Q: The target is cobalt-precorrin 5A hydrolase / precorrin-3B C17-methyltransferase.

Target sequence: MTTIPDDVPIVIGLGCATAAEPREIIGLIEMCLSEANLHASQIAAMGTHVRKRDSLALMQAAAHFDLELRFLDDDDLAPGVPGTCEAVAAAAGPLLLGKRKSRYATCAIALAAPGFDLSGFGQPASPSAAMASSTLATSLAGP

Starting minibinder: VRRSLSLNAAMLIQYLLIIVYRIRNAGYEDLASEMEEIIERAVRRGDFDEERVFDALRRAIERHLLQ

Here is the predicted structure of the unmutated complex.
């Protein structure tokens, strides 16, 4: 059949304007997954350009899928790919779905190449975020 | 003096948002929404302060789960 196997890892490349809301971005991702006949459980990583480091909406959308957003600079992008979200996704492997657009957001999907390694996909998540989680859990213990 | 998000602040915010998602997924939708609003307001104001945000989050947790 034309369905990609359930265990094949994919990578999501994202872009957005300042006005984008997380619900719009999440909906766009889900639409792209549905169009490509893919499942959210196959997502190994999500990325965007490092200029979007302040985008709360992109971070909220990634958190919805229980993923940390990766940030790629110009040297990380796939060369010769004209769309930023496509160039982000294509850094991981061949595109499965080219750029799709919503009002304020863009999304593309790539197949994660054999040997894909999250540590080499943009800037990594900080270990200090785990310490913040521990502090919040201590607050649940009460006054 | 206002500061834009530092790299450390952006990474902390991502981790907090994952926690919010997990709280929401556990069925605490009102708490998760309030926690998310606290984070959104802090980021939008451009004066993100870890201690102030953690204190606000703690108070929200106490209102919904402990009192």
């Amino acid at each position: 059949m034309t369905t990609i196997p359930d265990d094949v890892p994919i990578v999501i490349g994202l872009g957005c304007a300042t006005a984008a809301e997380p619900r719009e971005i999440i909906g766009l991702i889900e639409m792209c997954l549905s169009e490509a006949n893919l499942h959210a459980s196959q997502i190994a990583a999500m990325g965007t350009h490092v200029r979007k480091r302040d985008s709360l909406a992109l971070m909220q959308a990634a958190a919805h899928f229980d993923l940390e957003l990766r940030f790629l600079d110009d040297d990380d992008l796939a060369p010769g790919v004209p769309g930023t979200c496509e160039a982000v996704a294509a850094a991981a492997g061949p595109l499965l779905l080219g750029k799709r657009k919503s009002r304020y957001a863009t999304c593309a999907i790539a197949l994660a190449a054999p040997g894909f390694d999250l540590s080499g996909f943009g800037q990594p998540a900080s270990p200090s975020a785990a310490m913040a989680s521990s502090t919040l859990a201590t607050s649940l213990a009460g006054p | 003096v206002r500061r834009s998000l530092s790299l450390n602040a952006a990474m902390l915010i991502q981790y907090l948002l994952i926690i919010v998602y997990r709280i929401r997924n556990a069925g605490y939708e009102d708490l998760a929404s309030e926690m998310e609003e606290i984070i959104e307001r802090a980021v939008r104001r451009g004066d993100f302060d870890e201690e102030r945000v953690f204190d606000a989050l703690r108070r929200a947790i106490e209102r919904h789960l402990l009192q």

A: All structures here, and every verdict on binding, are computed rather than measured.

Q: Changing the binder by I13->V and Q14->I, both in helix 1, would impair recognition of the target. True?

A: True, recognition is predicted to suffer. Neither design can be placed reliably on the target, so contacts cannot explain why. The starting design remains the reference, meaning the best so far.

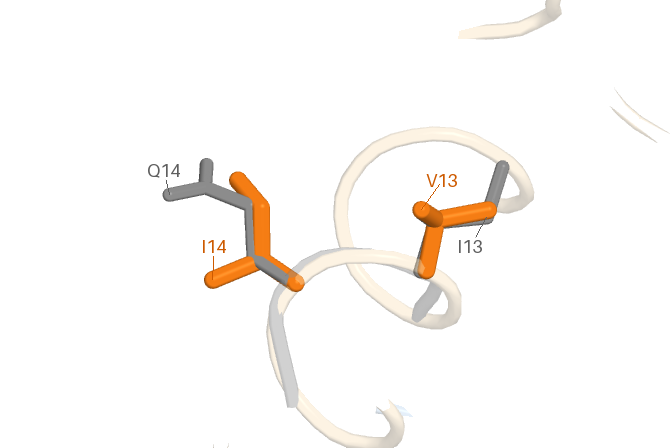
Binder changes I13->V and Q14->I, with the old binder laid onto the new pose, old side chains gray and new ones orange; target residues, blue in other close-ups, are too distant to draw. Here and below, any dashes link polar atoms that lie close in one sampled model; only those that persist from model to model count as bonds in the text.

Q: Tell me whether the mutant with I19->Q in helix 1 and I39->E in helix 2 gains or loses affinity.

A: It loses predicted affinity. Its placement is uncertain too, though making two hydrophobic side chains polar may weaken packing within the binder or against the target.

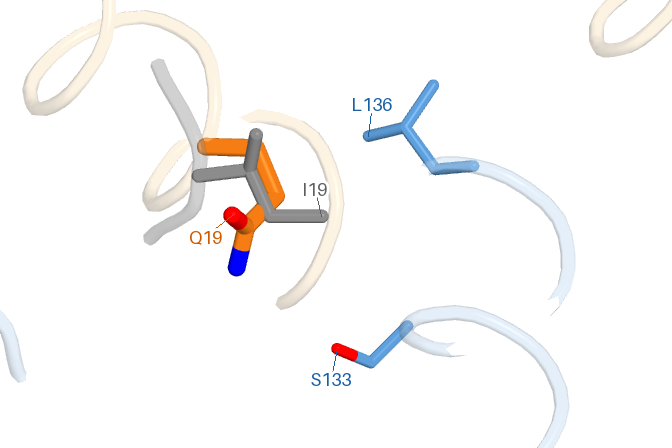
Binder change I19->Q, with target S133 and L136.

Q: Does M11->Q, in helix 1, improve complementarity at the interface?

A: No, predicted binding is about the same, and M11 stays. Neither version has a dependable binding mode to interpret.

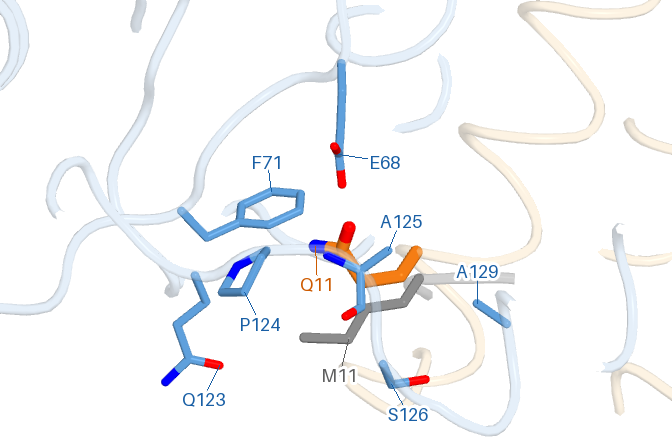
Binder change M11->Q, with target residues including F71, Q123 and P124.

Q: Do Y21->S in helix 1 and R58->S in helix 3 compromise recognition?

A: No, modelled recognition is essentially unaffected. Where the binder sits is still unresolved, and neither change is kept.

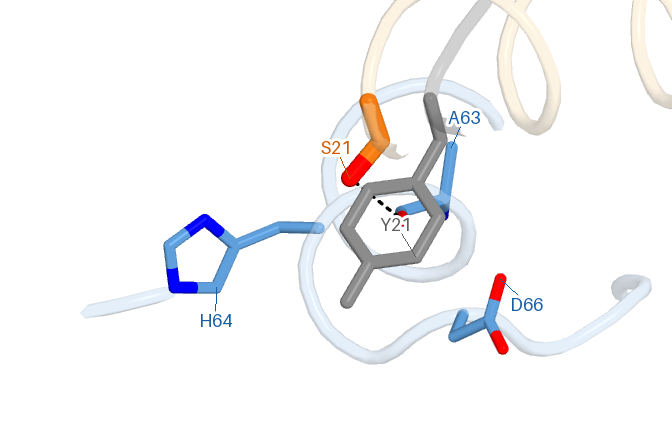
Binder change Y21->S, with target A63, H64 and D66.

Q: My colleague thinks the Y21->H mutant binds more poorly than the reference. Is that so?

A: No, it is predicted to bind more strongly, and becomes the reference. The binder now has a defined position, with H21 against target A63, H64 and D66, hydrogen bonding to the H64 backbone. A compact polar ring may fit here better than tyrosine while reaching farther than serine.

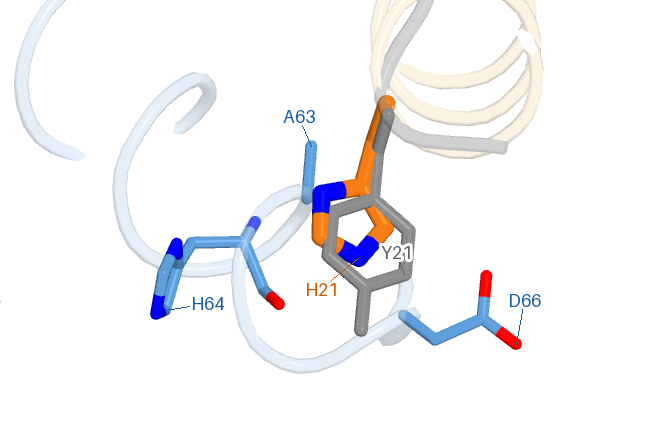
Binder change Y21->H, with target A63, H64 and D66.

Q: Binder I18, in helix 1, rests against target A63. I18->V would impair recognition. True?

A: True, predicted recognition weakens, so I18 stays. The mutant no longer settles into a reliable position. Valine is one carbon smaller and may leave this contact underfilled.

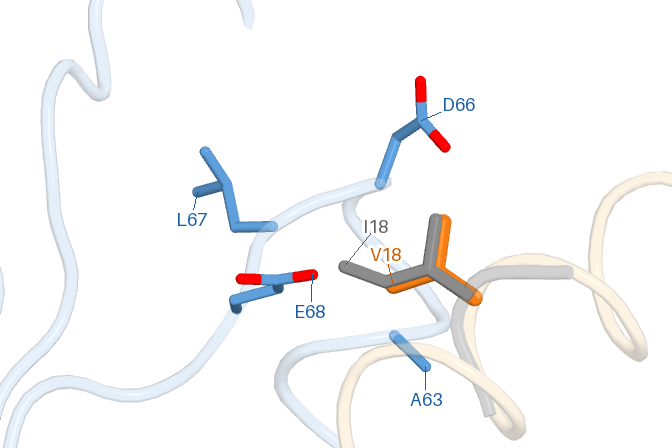
Binder change I18->V, with target A63, D66, L67 and E68.

Q: Binder Q14 touches target M59 and L69 and hydrogen bonds to the L69 backbone. Does Q14->I alone gain or lose affinity?

A: It loses a great deal of predicted affinity and is dropped. Its placement becomes uncertain. Isoleucine's side chain cannot make that hydrogen bond, and its branching may crowd the site.

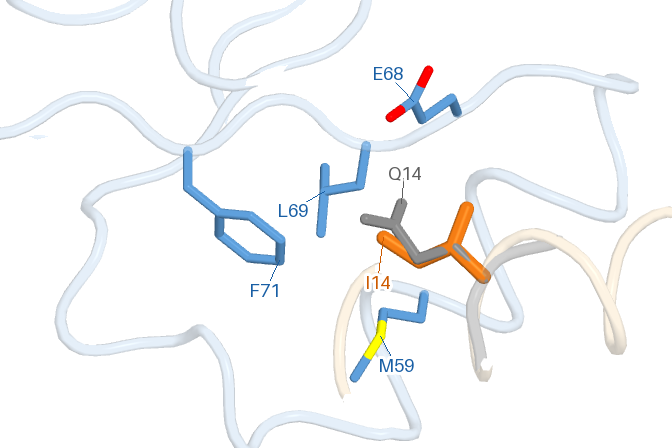
Binder change Q14->I laid onto the earlier design's pose, with target M59, E68, L69 and F71.

Q: Binder S6, in the loop before helix 1, has no lasting target contact. Does S6->T, combined with Q14->S at that same M59 and L69 site, improve complementarity?

A: Yes, predicted binding improves greatly, and both changes enter the reference. S14 keeps the contact with target M59 and the bond to the L69 backbone, while T6 grazes target R53. Binder L7 and A10 now meet target F71, and A10 also meets R53. Serine may let the helix sit closer while preserving the bond, but the two changes cannot be credited separately.

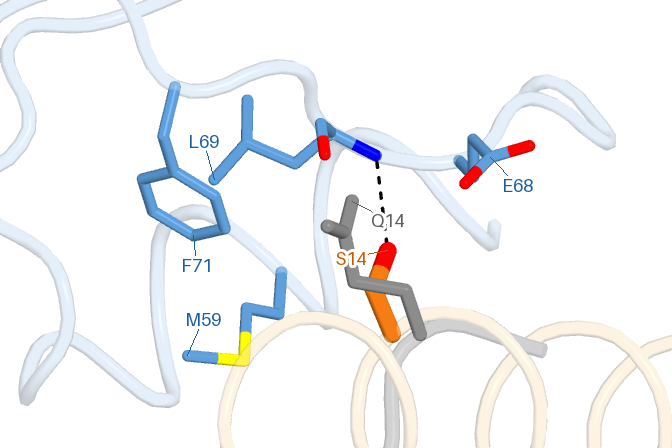
Binder change Q14->S, with target M59, E68, L69 and F71.

Q: Binder I19 lies against target S133. Does I19->V compromise recognition?

A: No, predicted recognition is about the same, and I19 stays. Valine makes no persistent target contact, suggesting that the lost one contributes little.

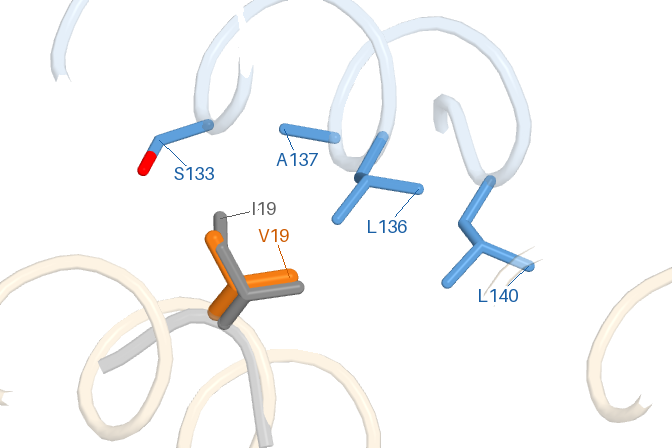
Binder change I19->V, with target S133, L136, A137 and L140.

Q: In helix 1, binder N8 brushes target S126, and binder A10 meets target R53 and F71. My colleague expects poorer binding from N8->D with A10->S. Do you agree?

A: No, computed binding is stronger, and this becomes the reference. S10 keeps alanine's contacts and adds a hydrogen bond to the target R53 backbone, while D8 still only brushes S126. Binder I61 gains contact with target S139, and binder L65 loses target P143. The new bond plausibly helps, though neither change is tested alone.

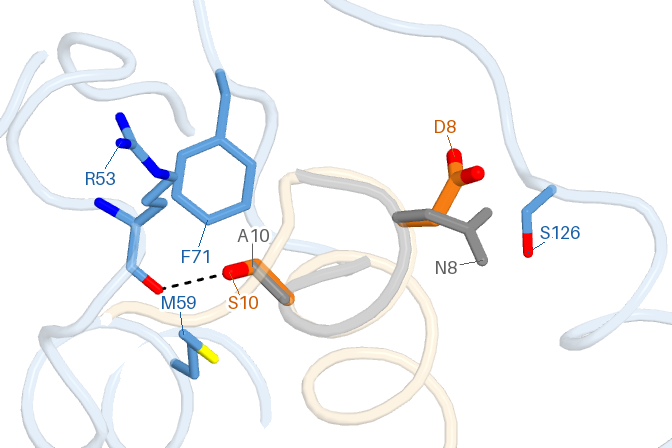
Binder changes N8->D and A10->S, with target R53, M59, F71 and S126.

Q: Binder S10 holds that backbone bond, and L16, also in helix 1, skims target A132 and L136. S10->V with L16->F would impair recognition. True?

A: True, predicted recognition falls sharply, and the reference stands. No trustworthy binding mode remains. Valine removes the bonding hydroxyl and both replacements add bulk, so either could be responsible.

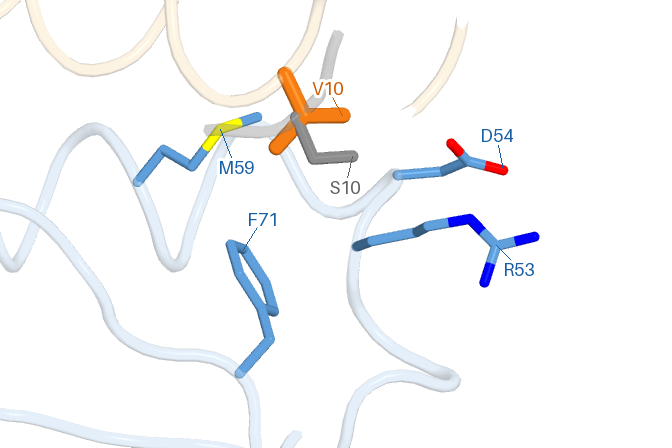
Binder change S10->V, with target R53, D54, M59 and F71.

Q: Binder I19 now contacts target S133 and L136, while binder R58 just reaches target T135 and S139. Tell me whether I19->R with R58->Q gains or loses affinity.

A: Neither; predicted affinity is comparable, so the reference stays. R19 touches target L136 and hydrogen bonds to the A137 backbone, and Q58 skims target S134, T135 and L136. Binder L7 and L12 switch partners, and binder Y15 loses target A129. Gains and losses may cancel.

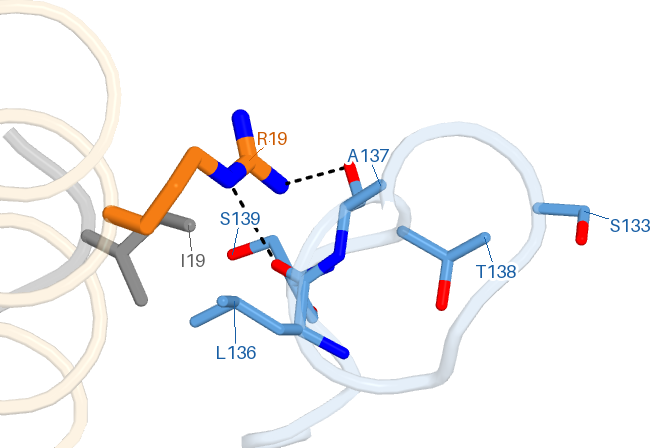
Binder change I19->R, with target residues including S133, L136 and A137.

Q: V1, at the binder's N terminus, makes no consistent target contact. Does V1->P improve complementarity?

A: No, modelled binding is essentially unchanged, and V1 stays. Proline finds no stable partner either, which probably explains the tolerance, although binder Y15 loses its contact with target A129.

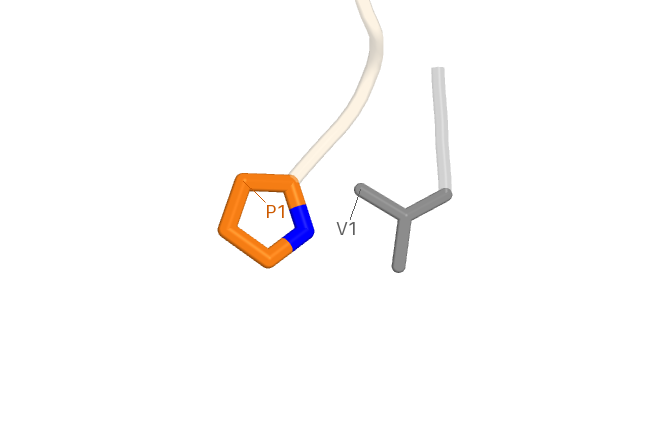
Binder change V1->P, with the old binder laid onto the new pose and no target residue near enough to draw.

Q: Binder L12, in helix 1, sits against target A129. Does L12->K compromise recognition?

A: Yes, predicted recognition is compromised, so L12 stays. Lysine only grazes target S126. Binder L7 gains target V50, but binder Y15 loses its hydrogen bond to target S133, and binder L57 loses target L136. A charged side chain seems ill suited to this nonpolar contact and may unsettle its neighbours.

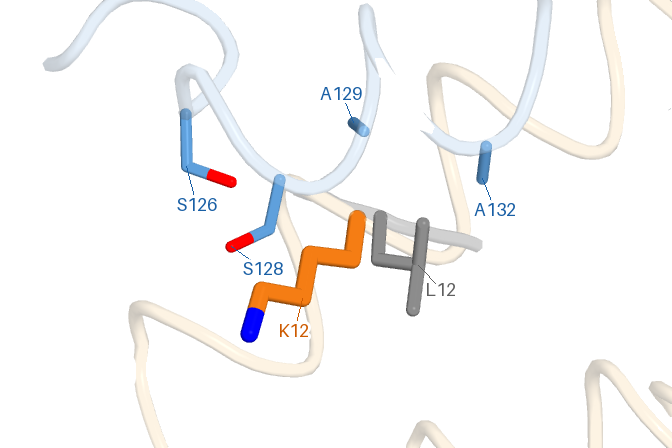
Binder change L12->K, with target S126, S128, A129 and A132.

Q: In the binder's opening loop, S4 hydrogen bonds to target D54, and the L5 backbone bonds to target R53 and D54. Is my colleague right that S4->I with L5->E binds more poorly?

A: Yes, far more poorly in the prediction, and both are discarded. Neither new residue keeps a hold on the target. Isoleucine lacks serine's hydroxyl, and glutamate may be repelled by target D54; either could dislodge the loop.

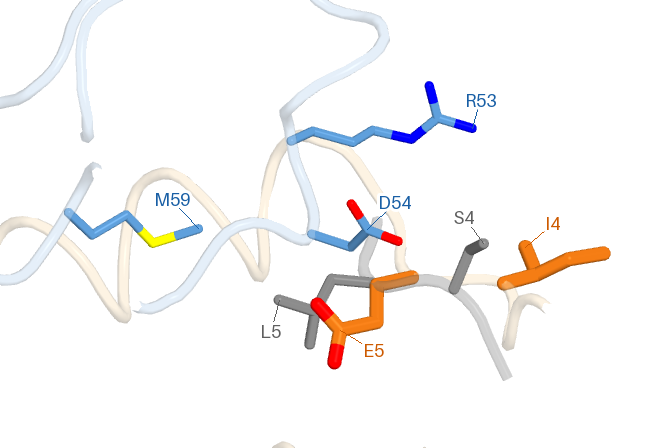
Binder changes S4->I and L5->E, with target R53, D54 and M59.

Q: Binder V43 in helix 2 lightly touches target L56, and binder I61 in helix 3 rests on target S139 and L140. V43->Y with I61->F would impair recognition. True?

A: True, the predicted loss is large, and the reference stands. Y43 contacts target L56 and hydrogen bonds to the D54 backbone, but F61 has no lasting partner, and binder Y15 loses target A129 and its bond to S133. One or both larger rings may shift the binder against that target helix.

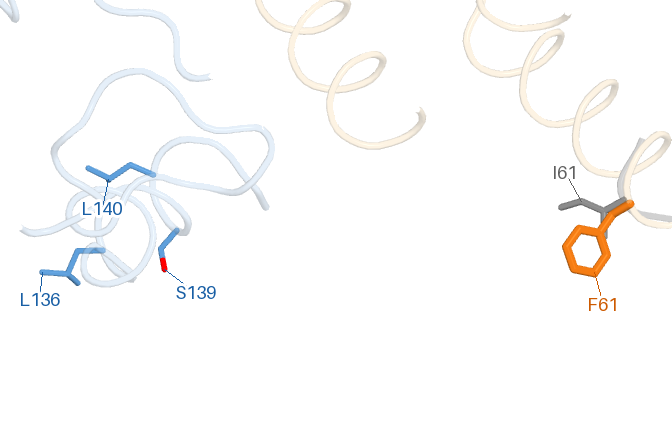
Binder change I61->F, with target L136, S139 and L140.

Q: Binder R22 in helix 1 forms a salt bridge with target D66. Binder E40 in helix 2 touches target L56 and hydrogen bonds to target Q60. Does R22->K with E40->K gain or lose affinity?

A: It loses predicted affinity and is not kept. K22 preserves the salt bridge, while K40 touches L56 without bonding to Q60. Binder V43 settles against target L56, but binder I18 and H21 lose target D66. The missing bond or the looser packing could explain the loss.

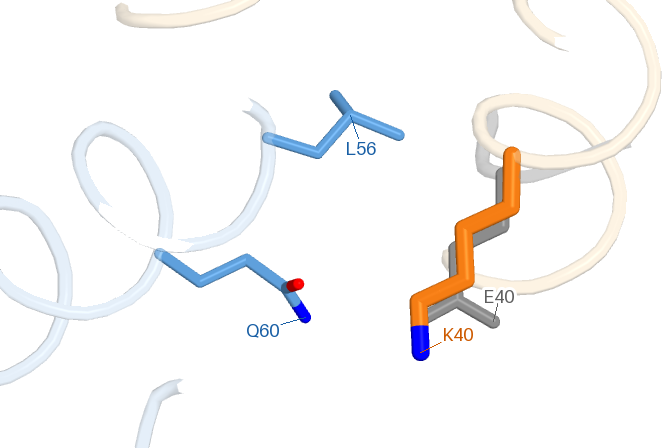
Binder change E40->K, with target L56 and Q60.

Q: Which design comes out best overall?

A: The one carrying S6->T, N8->D, A10->S, Q14->S and Y21->H. It is predicted to bind far better than the start, with a confidently modelled interface.

Final sequence: VRRSLTLDASMLISYLLIIVHRIRNAGYEDLASEMEEIIERAVRRGDFDEERVFDALRRAIERHLLQ

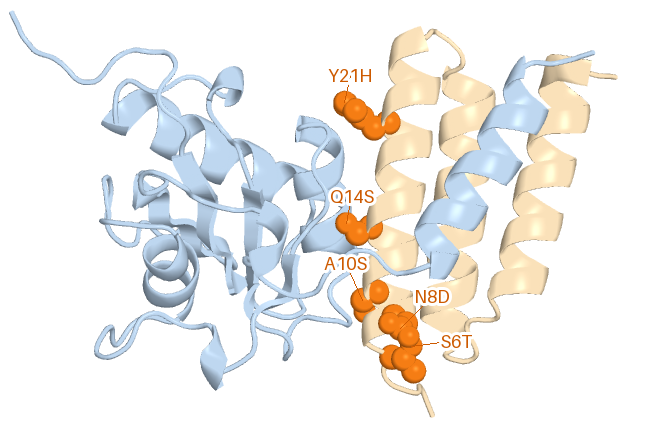
The whole final complex, with the target pale blue, the binder pale orange and side chains that differ from the start as orange spheres.

Q: What does this target want from a binder?

A: The predictions favor a first helix whose polar side chains reach the target's backbone: small serines at binder positions 10 and 14 for target R53 and L69, and histidine at 21 for target H64. Only the histidine's benefit is isolated. Around them, they favor nonpolar packing, with binder L7 and M11 on target F71, binder L12 on target A129, and binder I18 on target A63.

Further modelled support comes from binder S4 and L5 bonding to the target's R53–D54 loop, binder Y15 to target S133, binder R22 to target D66, and binder E36 and E40 to target Q60. In helix 3, the aliphatic L57 and I61 cover target L136 and L140.

Binder positions 1, 19 and 58 appear fairly tolerant. The predictions disfavor isoleucine at 14, valine at 18 and lysine at 12. Paired changes also argue, with less certainty about which member matters, against disturbing the loop at 4 and 5, adding bulk at 10 and 16 or at 43 and 61, placing lysines at 22 and 40, or making both 19 and 39 polar.